Nanobody design against TraN

The target is TraN, a conjugative transposon protein from Phocaeicola; the sequence used may be a single domain of it.

Target sequence: LWETYHRKVVRRPSPSLHVKYADEPLLLNVEMKDFIHDGSTVNRPNNAQEIYLKELGSESPMLVHLIMKSLHKENKRKVKHIGCKRFGIQYLLKGIYVHNDLLYLHTEIKNQSNVPFDVDYITFKIVDKKVAKRTAIQEQVLFPLRAYNYAVRVAGKKSERTVFCLQKFTIPDGKQLVVEMNEKNGGRHQTFTVENEDLVQAETINELRVR

The site consists mostly of strands and adjoining loops, with a helix at one edge. It mixes hydrophobic, polar and charged side chains, and the starting nanobody meets it with all three CDR loops.

Starting binder: QVQLVESGGGLVQAGDSLRLSCAASGRIPDNYIMAWFRQAPGKEREFVAAITWFLGFPYYADSVRGRFTISKDNAKNTVNLRMNSLKSEDTAIYYCAAIRNRPFVPLGGGNGYAYWGQGTQVTVSS

Co-folded model of the target and the binder:
Amino acid sequence: LWETYHRKVVRRPSPSLHVKYADEPLLLNVEMKDFIHDGSTVNRPNNAQEIYLKELGSESPMLVHLIMKSLHKENKRKVKHIGCKRFGIQYLLKGIYVHNDLLYLHTEIKNQSNVPFDVDYITFKIVDKKVAKRTAIQEQVLFPLRAYNYAVRVAGKKSERTVFCLQKFTIPDGKQLVVEMNEKNGGRHQTFTVENEDLVQAETINELRVR
Amino acid sequence: QVQLVESGGGLVQAGDSLRLSCAASGRIPDNYIMAWFRQAPGKEREFVAAITWFLGFPYYADSVRGRFTISKDNAKNTVNLRMNSLKSEDTAIYYCAAIRNRPFVPLGGGNGYAYWGQGTQVTVSS
Repeated sequence: LWETYHRKVVRRPSPSLHVKYADEPLLLNVEMKDFIHDGSTVNRPNNAQEIYLKELGSESPMLVHLIMKSLHKENKRKVKHIGCKRFGIQYLLKGIYVHNDLLYLHTEIKNQSNVPFDVDYITFKIVDKKVAKRTAIQEQVLFPLRAYNYAVRVAGKKSERTVFCLQKFTIPDGKQLVVEMNEKNGGRHQTFTVENEDLVQAETINELRVR
Repeated sequence: QVQLVESGGGLVQAGDSLRLSCAASGRIPDNYIMAWFRQAPGKEREFVAAITWFLGFPYYADSVRGRFTISKDNAKNTVNLRMNSLKSEDTAIYYCAAIRNRPFVPLGGGNGYAYWGQGTQVTVSS
């Protein structure tokens, strides 16, 4: 086996080892004005800063907002071939990013029809890969902690992109992440799946650069 | 320490609308999810809808999607459930509940929810 593919691995990527190849720093440009609070980003209950930081792990709410804004602005396609295209609507996962204990999902809704698409709901569910519908009542849901540019209506011939922030998770063996988006007062529903292999290859965000 | 109190229940006819409200007596931490459950006579308690307290990200049971809308008002410290196109099958005691947000939130009969209201009766006549 001197011809083993692993001796030539210097040129062959390995999905199970991609974390090493994906450790390149992602430099995000952030303007100083983006550190100014808005009311929706910073809440001031008793013990506000401690409670806020514990909810988001080690990240400050302002840093989380700036990460999401920067990912949205750069609009890079880091993930290919994950999405759904039906009924003139495309629902795409464009990137998966990690910073400390948070995951960021950059999504896009493209409306290729002339009829506006009104989002009824979007769900993130962890489900078994082989499941009868009745046993699906045991599905577990992931609720995003934050969202940037969360669009509820996509006009005809337009696109909208959202960055969701979730608590870090991995997908247990035999399960997958199902993302569903349902149309309000319509049937143009979208569904796609994410495997753990795609999730663990998330781009690492190592540094934000303030300008 | 949070106490939850539901209001807005009553007797209505099929096809009518009704709005439930859940008032919290203490501060709800931003990392919480507020939910509605219901229990019909002789049945297990079932999930109806949930919303994240900070983001306002909703989730609905299949049986109520398109008919019910969950919302929150952080200033009034309330969670609301607007119920349209009511059916006799919606007759139940409706409970407000709260759970800390975490990966893999359960949707079953309320296992793991830390706070519960006393419930409000909704009766839908034909």

All structures and outcomes here are computed predictions, with no binding measurements behind them. Numbering is sequential along each chain and follows no antibody scheme. Each trial makes replacements in the parent, the best binder so far, and is judged against it.

1. Binder R102, in CDR3, only grazes target Q167. Tighter or looser binding after R102G? Result: Neither, really, as predicted, and the parent stays. Glycine still grazes Q167, while binder F104 loses contact with target F169 and binder V105 loses its backbone hydrogen bond to target V141. The arginine side chain seems to contribute little.

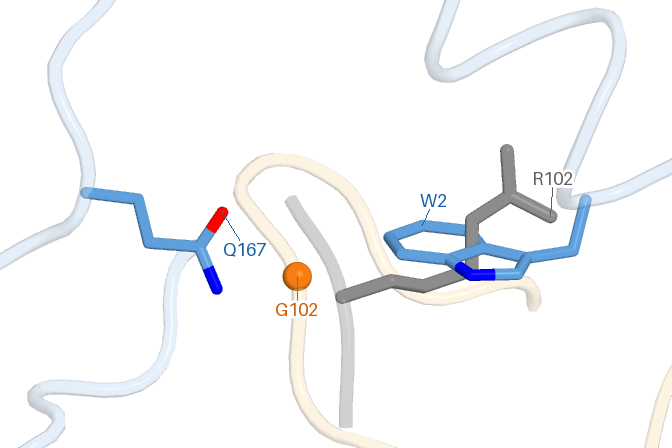
R102G near target W2 and Q167, with the old side chain gray, the new one orange and target residues blue. Each close-up shows one of several predicted models, with close polar atoms joined by dashes; the text follows the consensus of the predictions, so the two can differ.

2. Binder V105, in CDR3, rests against target F143 and forms a backbone hydrogen bond with target V141. Does V105I affect how the binder binds? Result: It seems to: predicted binding improves, and this becomes the parent. Isoleucine keeps both interactions, and its extra carbon may fill the space beside F143 better. Binder D30 also no longer sits near the like-charged target E55.

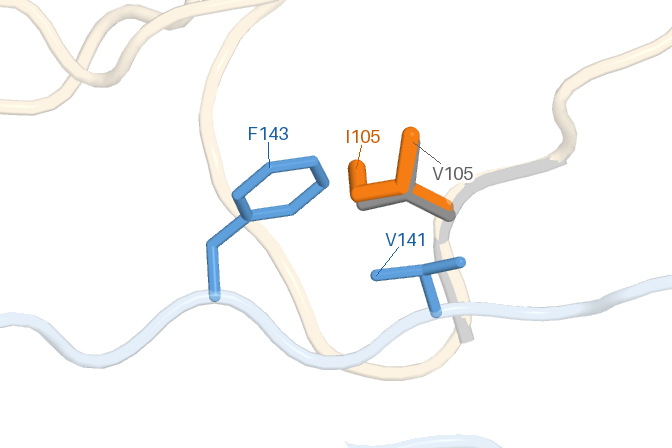
V105I beside target V141 and F143.

3. Binder F104, in CDR3, lies against target I126, Q140, L142 and F169. Does F104A weaken the interaction? Result: No, the modelled interaction is essentially unaffected, and the parent is kept. Alanine retains only the Q140 contact, so the ring apparently adds less than its many neighbours suggest.

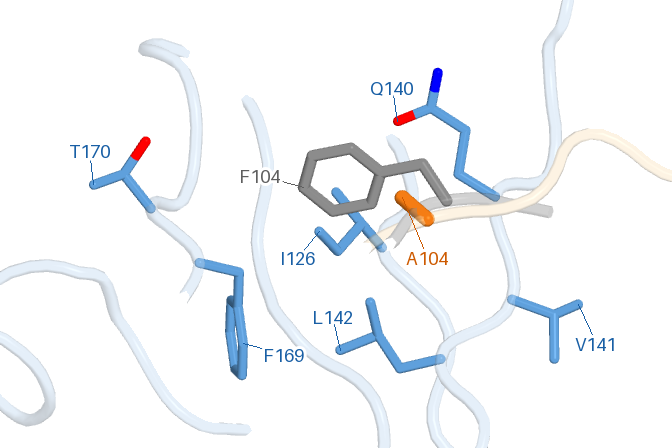
F104A among target I126, Q140, L142 and F169.

4. Binder N101, in CDR3, touches target L145 and hydrogen-bonds to target Q167 and the F143 backbone. Binder R102 skims Q167, and binder D30, in CDR1, has no steady partner. Should D30A+N101R+R102K be avoided? Result: Yes, predicted binding drops. Binder R101 gains a salt bridge to target E55 and a hydrogen bond to the target P144 backbone, and binder A30 meets target Y52. However, the pose shifts, and binder P103 leaves target Q167 and F169. Accommodating the long arginine may cost more than its bonds return, though no replacement is isolated.

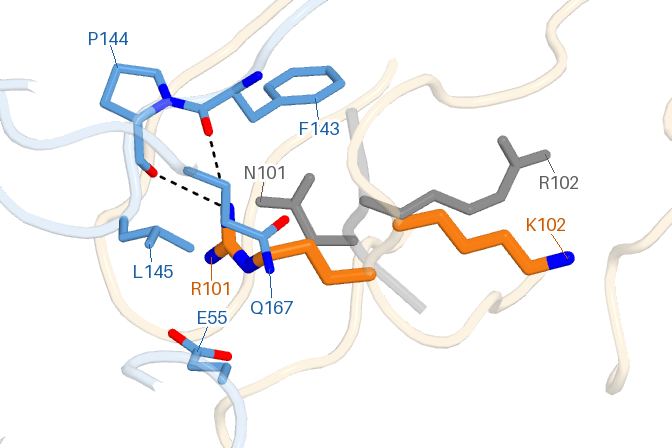
N101R+R102K with target E55, F143, P144, L145 and Q167.

5. Binder Y59, in CDR2, contacts target T123, K125, V141 and F143 and hydrogen-bonds to target E139. Does Y59N make a better or a worse binder? Result: Neither; it stays comparable in the prediction and is not adopted. Asparagine keeps only F143, and binder D30 is again near target E55. The contacts do not explain why so much can be lost so cheaply.

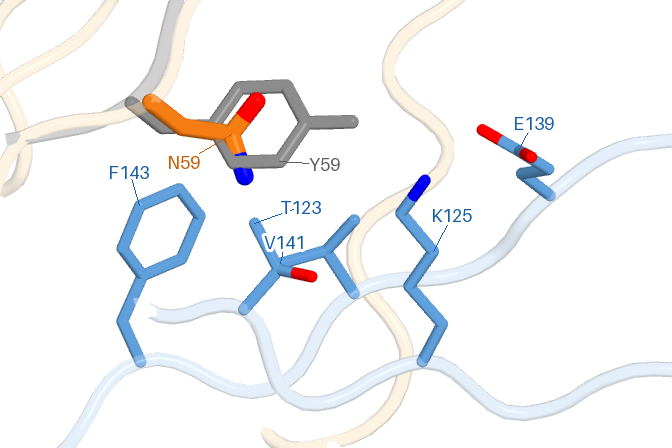
Y59N with target T123, K125, E139, V141 and F143.

6. Binder R27, in CDR1, makes no steady contact; binder F54, in CDR2, leans on target R146; and binder N101 bonds to target F143 and Q167. Tighter or looser binding after R27W+F54D+N101T? Result: Far looser, by prediction. The binder cannot be placed reliably, so its new contacts are unknown. Threonine may fail to reach the F143 backbone as asparagine does, but either other replacement could be responsible.

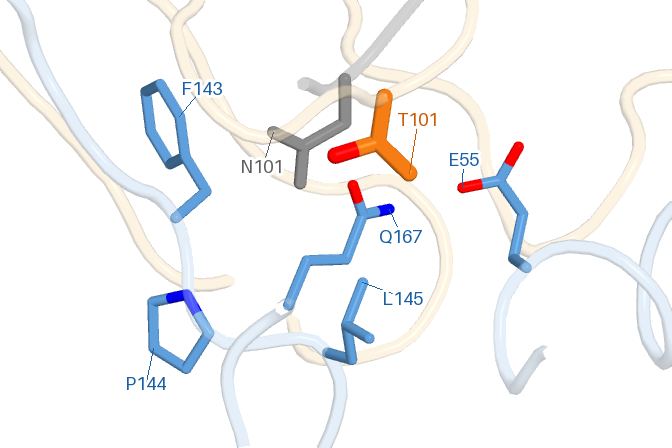
N101T near target F143, L145 and Q167.

7. Binder L107, in CDR3, sits against target V141. Does L107H affect binding? Result: It seems to: predicted binding weakens greatly, and no dependable pose emerges. A flat, polar histidine is probably a poor substitute for leucine against this hydrophobic valine. Even a small contact may matter a great deal.

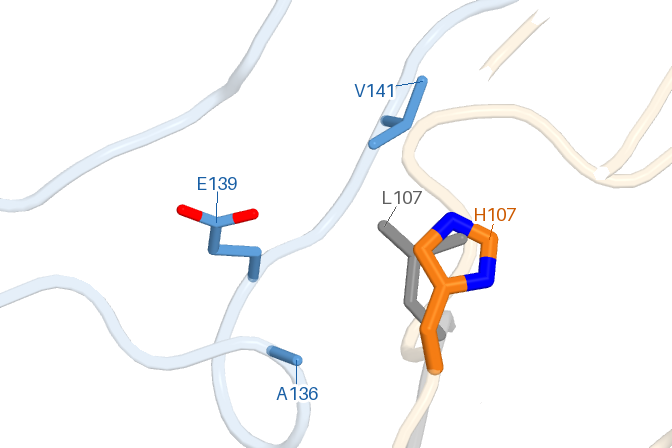
L107H laid onto the parent's pose, near target A136, E139 and V141.

8. Binder F104 covers target I126, Q140, L142 and F169. Does F104V weaken the interaction? Result: Yes, the predicted interaction is much weaker, with the binder's placement uncertain. Losing the ring cannot be the whole reason, since alanine is tolerated. Valine branches right beside the backbone, which may distort CDR3 where it pairs with the target strand.

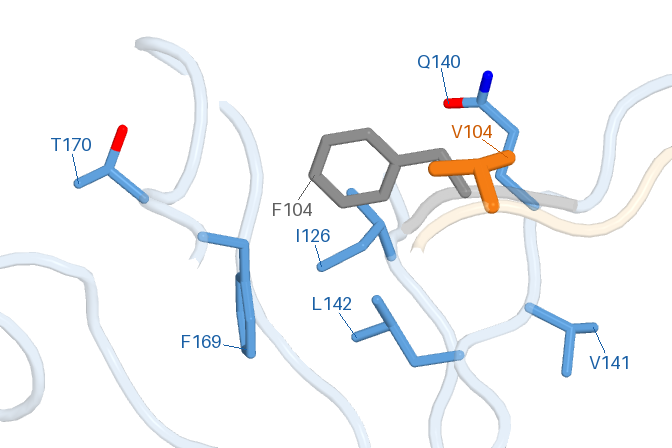
F104V superimposed on the parent's pose, among target I126, Q140, L142 and F169.

9. Binder F57, in CDR2, nestles among target I122, F124, P144, Y150 and F164. Binder P106 and Y113, in CDR3, have no steady partners. Should F57M+P106N+Y113F be avoided? Result: No, it boosts predicted binding, and all three enter the parent. Binder M57 keeps P144, Y150 and F164, binder N106 brushes target Q138 and E139, and binder F113 still lacks a partner. Binder L55 gains target L145, binder L107 gains target F143, and binder Y59 trades target V141 and F143 for Y121. Flexible methionine may settle more easily into the hydrophobic patch, or removing proline may relax CDR3; the credit cannot be assigned.

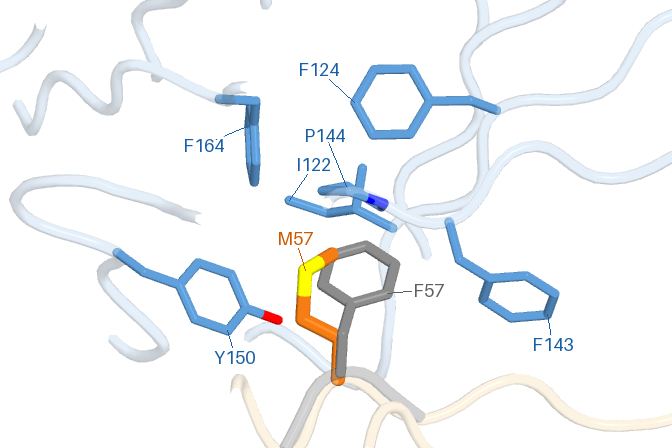
F57M among target I122, F124, P144, Y150 and F164.

10. Binder F54 touches target R146, binder R102 skims target V141 and Q167, and binder G108, in CDR3, has no steady contact. Does F54E+R102G+G108N make a better or a worse binder? Result: A worse binder, as computed. Binder E54 stays against R146 and binder N108 grazes target E139, but binder N31 leaves target E55 and binder F104 loses a backbone hydrogen bond to V141. Since R102G is neutral in the starting design, suspicion leans toward the other two replacements or the combination.

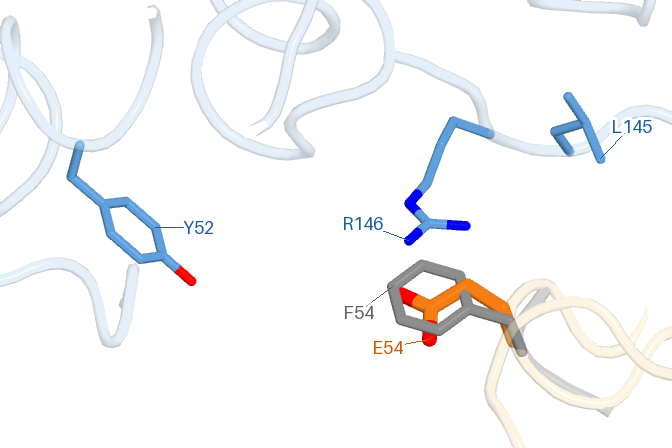
F54E near target Y52, L145 and R146.

11. The ring of binder F54 lies against target R146. Tighter or looser binding after F54E alone? Result: Neither, really, in the model, so the parent stands. Glutamate touches R146 without forming a salt bridge, and the ring appears dispensable. The loss in trial 10 thus probably comes from G108N or a combined effect, perhaps because the loop needs glycine's flexibility at 108.

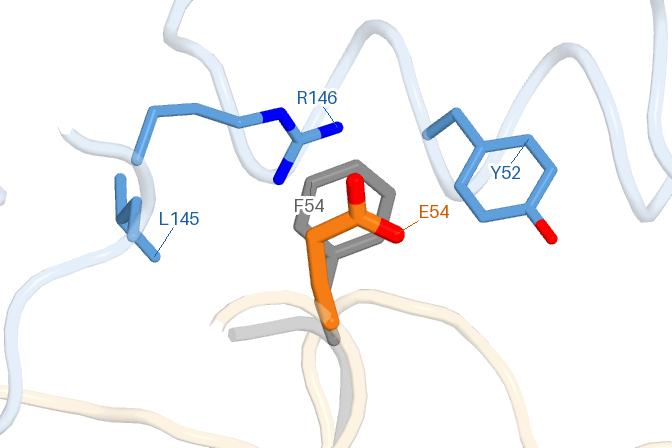
F54E with target R146, Y52 and L145.

12. In the current parent, binder F104 contacts target I126, Q140, L142 and F169 and shares a backbone hydrogen bond with target V141. Does F104A affect binding here? Result: It doesn't appear to in the prediction, and the parent is unchanged. The pose shifts, alanine keeps only Q140, and binder Y59 gains target V141 while losing target Y121 and E139. Repositioning may offset the missing ring.

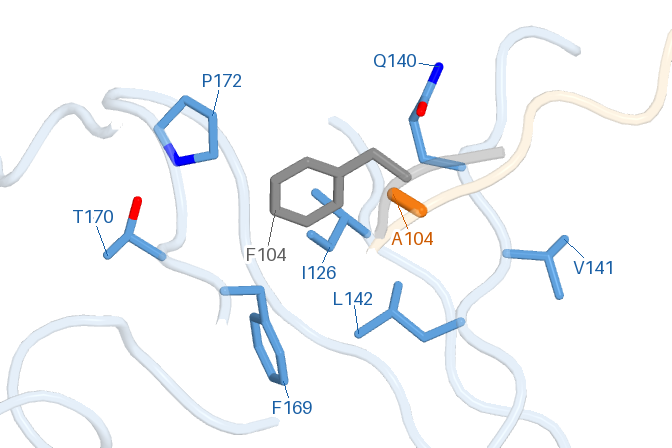
F104A near target I126, Q140, V141, L142 and F169.

13. In CDR2, binder L55 lies along target P144, L145, R146 and A147, and binder M57 meets target P144, Y150 and F164. Binder N106 brushes target Q138 and E139. Does L55E+M57E+N106T weaken the interaction? Result: Yes, it is predicted to weaken severely, leaving no trustworthy pose. The likeliest cause is the cost of pulling two charged glutamates out of water onto a largely hydrophobic surface, although N106T cannot be excluded.

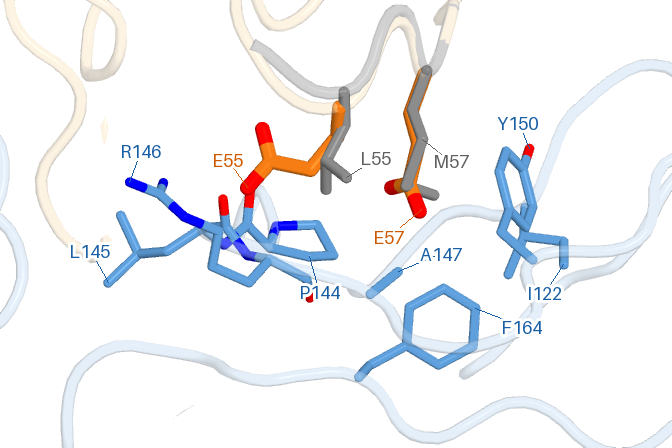
L55E+M57E laid onto the parent's pose, with target P144, R146, A147, Y150 and F164.

14. Binder N31, in CDR1, touches target E55. Binder Y59 contacts target Y121, T123, K125 and E139, and binder F104 covers the patch around target L142. Should N31Y+Y59W+F104S be avoided? Result: Yes, computed binding drops. Binder Y31 keeps E55, binder W59 meets target T123, K125 and V141 without the E139 hydrogen bond, and binder S104 only skims the surface. Binder N101 loses its bond to target Q167, and binder R100 nears the like-charged target K54. Lost hydrogen bonds and added repulsion may both contribute, but no single replacement can be blamed.

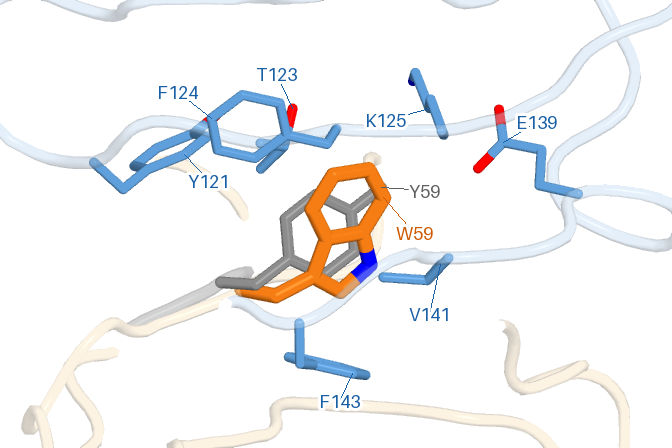
Y59W with target Y121, T123, K125, E139 and V141.

15. Binder T52, in CDR2, rests on target F143. Binder R102 grazes target V141 and Q167, and binder F104 contacts target I126, Q140, V141, L142 and F169. Does T52S+R102G+F104A make a better or a worse binder? Result: A better binder, by prediction, and the new parent. Serine keeps F143, glycine grazes Q167 and alanine keeps Q140. The pose shifts: binder M57 gains target I122, and binder Y59 moves from target Y121 back to V141 and F143. Smaller side chains may let CDR2 seat better. R102G and F104A are each neutral alone, but T52S is untested alone, so the gain may reflect either serine or the combination.

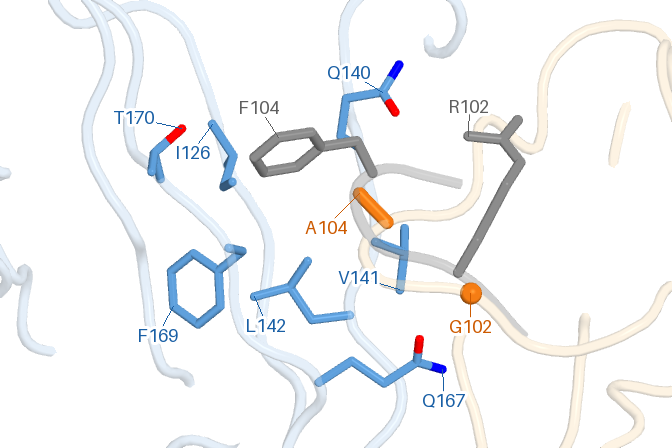
F104A+R102G near target Q140, L142, Q167 and F169.

16. Binder L55 lines target P144 through A147, binder G102 grazes target Q167, and binder L107 touches target V141. Tighter or looser binding after L55W+G102S+L107I? Result: Much looser, as modelled. Binder W55 contacts target P144, A147, Y150 and F164, while binder M57 loses P144 and F164 and binder S52 loses target F143. Binder S102 gains a backbone hydrogen bond to Q167, and binder I107 keeps V141. The bulky tryptophan seems to crowd methionine out of its place, though the other replacements may share the blame.

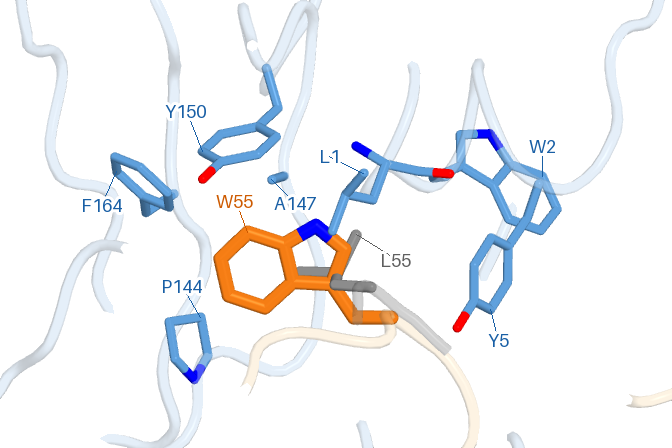
L55W among target P144, A147, Y150 and F164.

The best design comes from trial 15. It carries T52S+F57M+R102G+F104A+V105I+P106N+Y113F and is predicted to bind far better than the start, with a confidently modelled interface.

Final binder: QVQLVESGGGLVQAGDSLRLSCAASGRIPDNYIMAWFRQAPGKEREFVAAISWFLGMPYYADSVRGRFTISKDNAKNTVNLRMNSLKSEDTAIYYCAAIRNGPAINLGGGNGFAYWGQGTQVTVSS

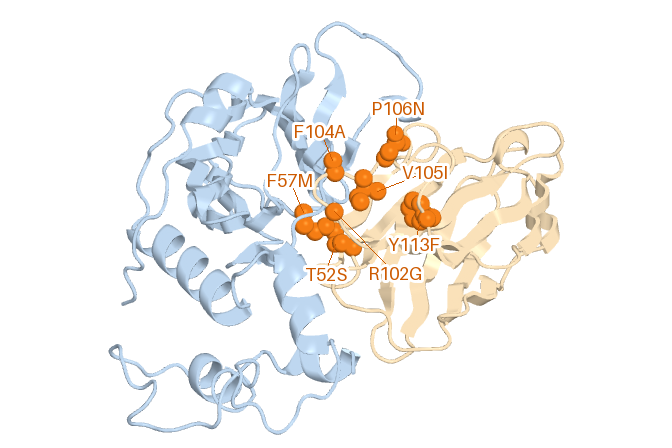
The final complex, with the target pale blue, the binder pale orange and side chains that differ from the start as orange spheres.

The predictions favor a binder that covers target V141 through A147, and the neighbouring I122, Y150 and F164, with medium-sized hydrophobic side chains. In the binder, that means leucine at 55, methionine at 57, isoleucine at 105 and leucine at 107, with single replacements supporting the last two. The best design also keeps hydrogen bonds from binder N101 and the I105 backbone to the backbones of target F143 and V141, while the binder's framework R65 engages target Y121 and E180.

Small residues at binder 52, 102 and 104 are favored together, and the rings at binder 54, 59 and 104 each appear dispensable. The predictions argue against histidine at 107 and valine at 104. Less certainly, because the evidence comes from combinations, they also disfavor glutamates at 55 and 57, tryptophan at 55, arginine or threonine at 101, and asparagine at 108.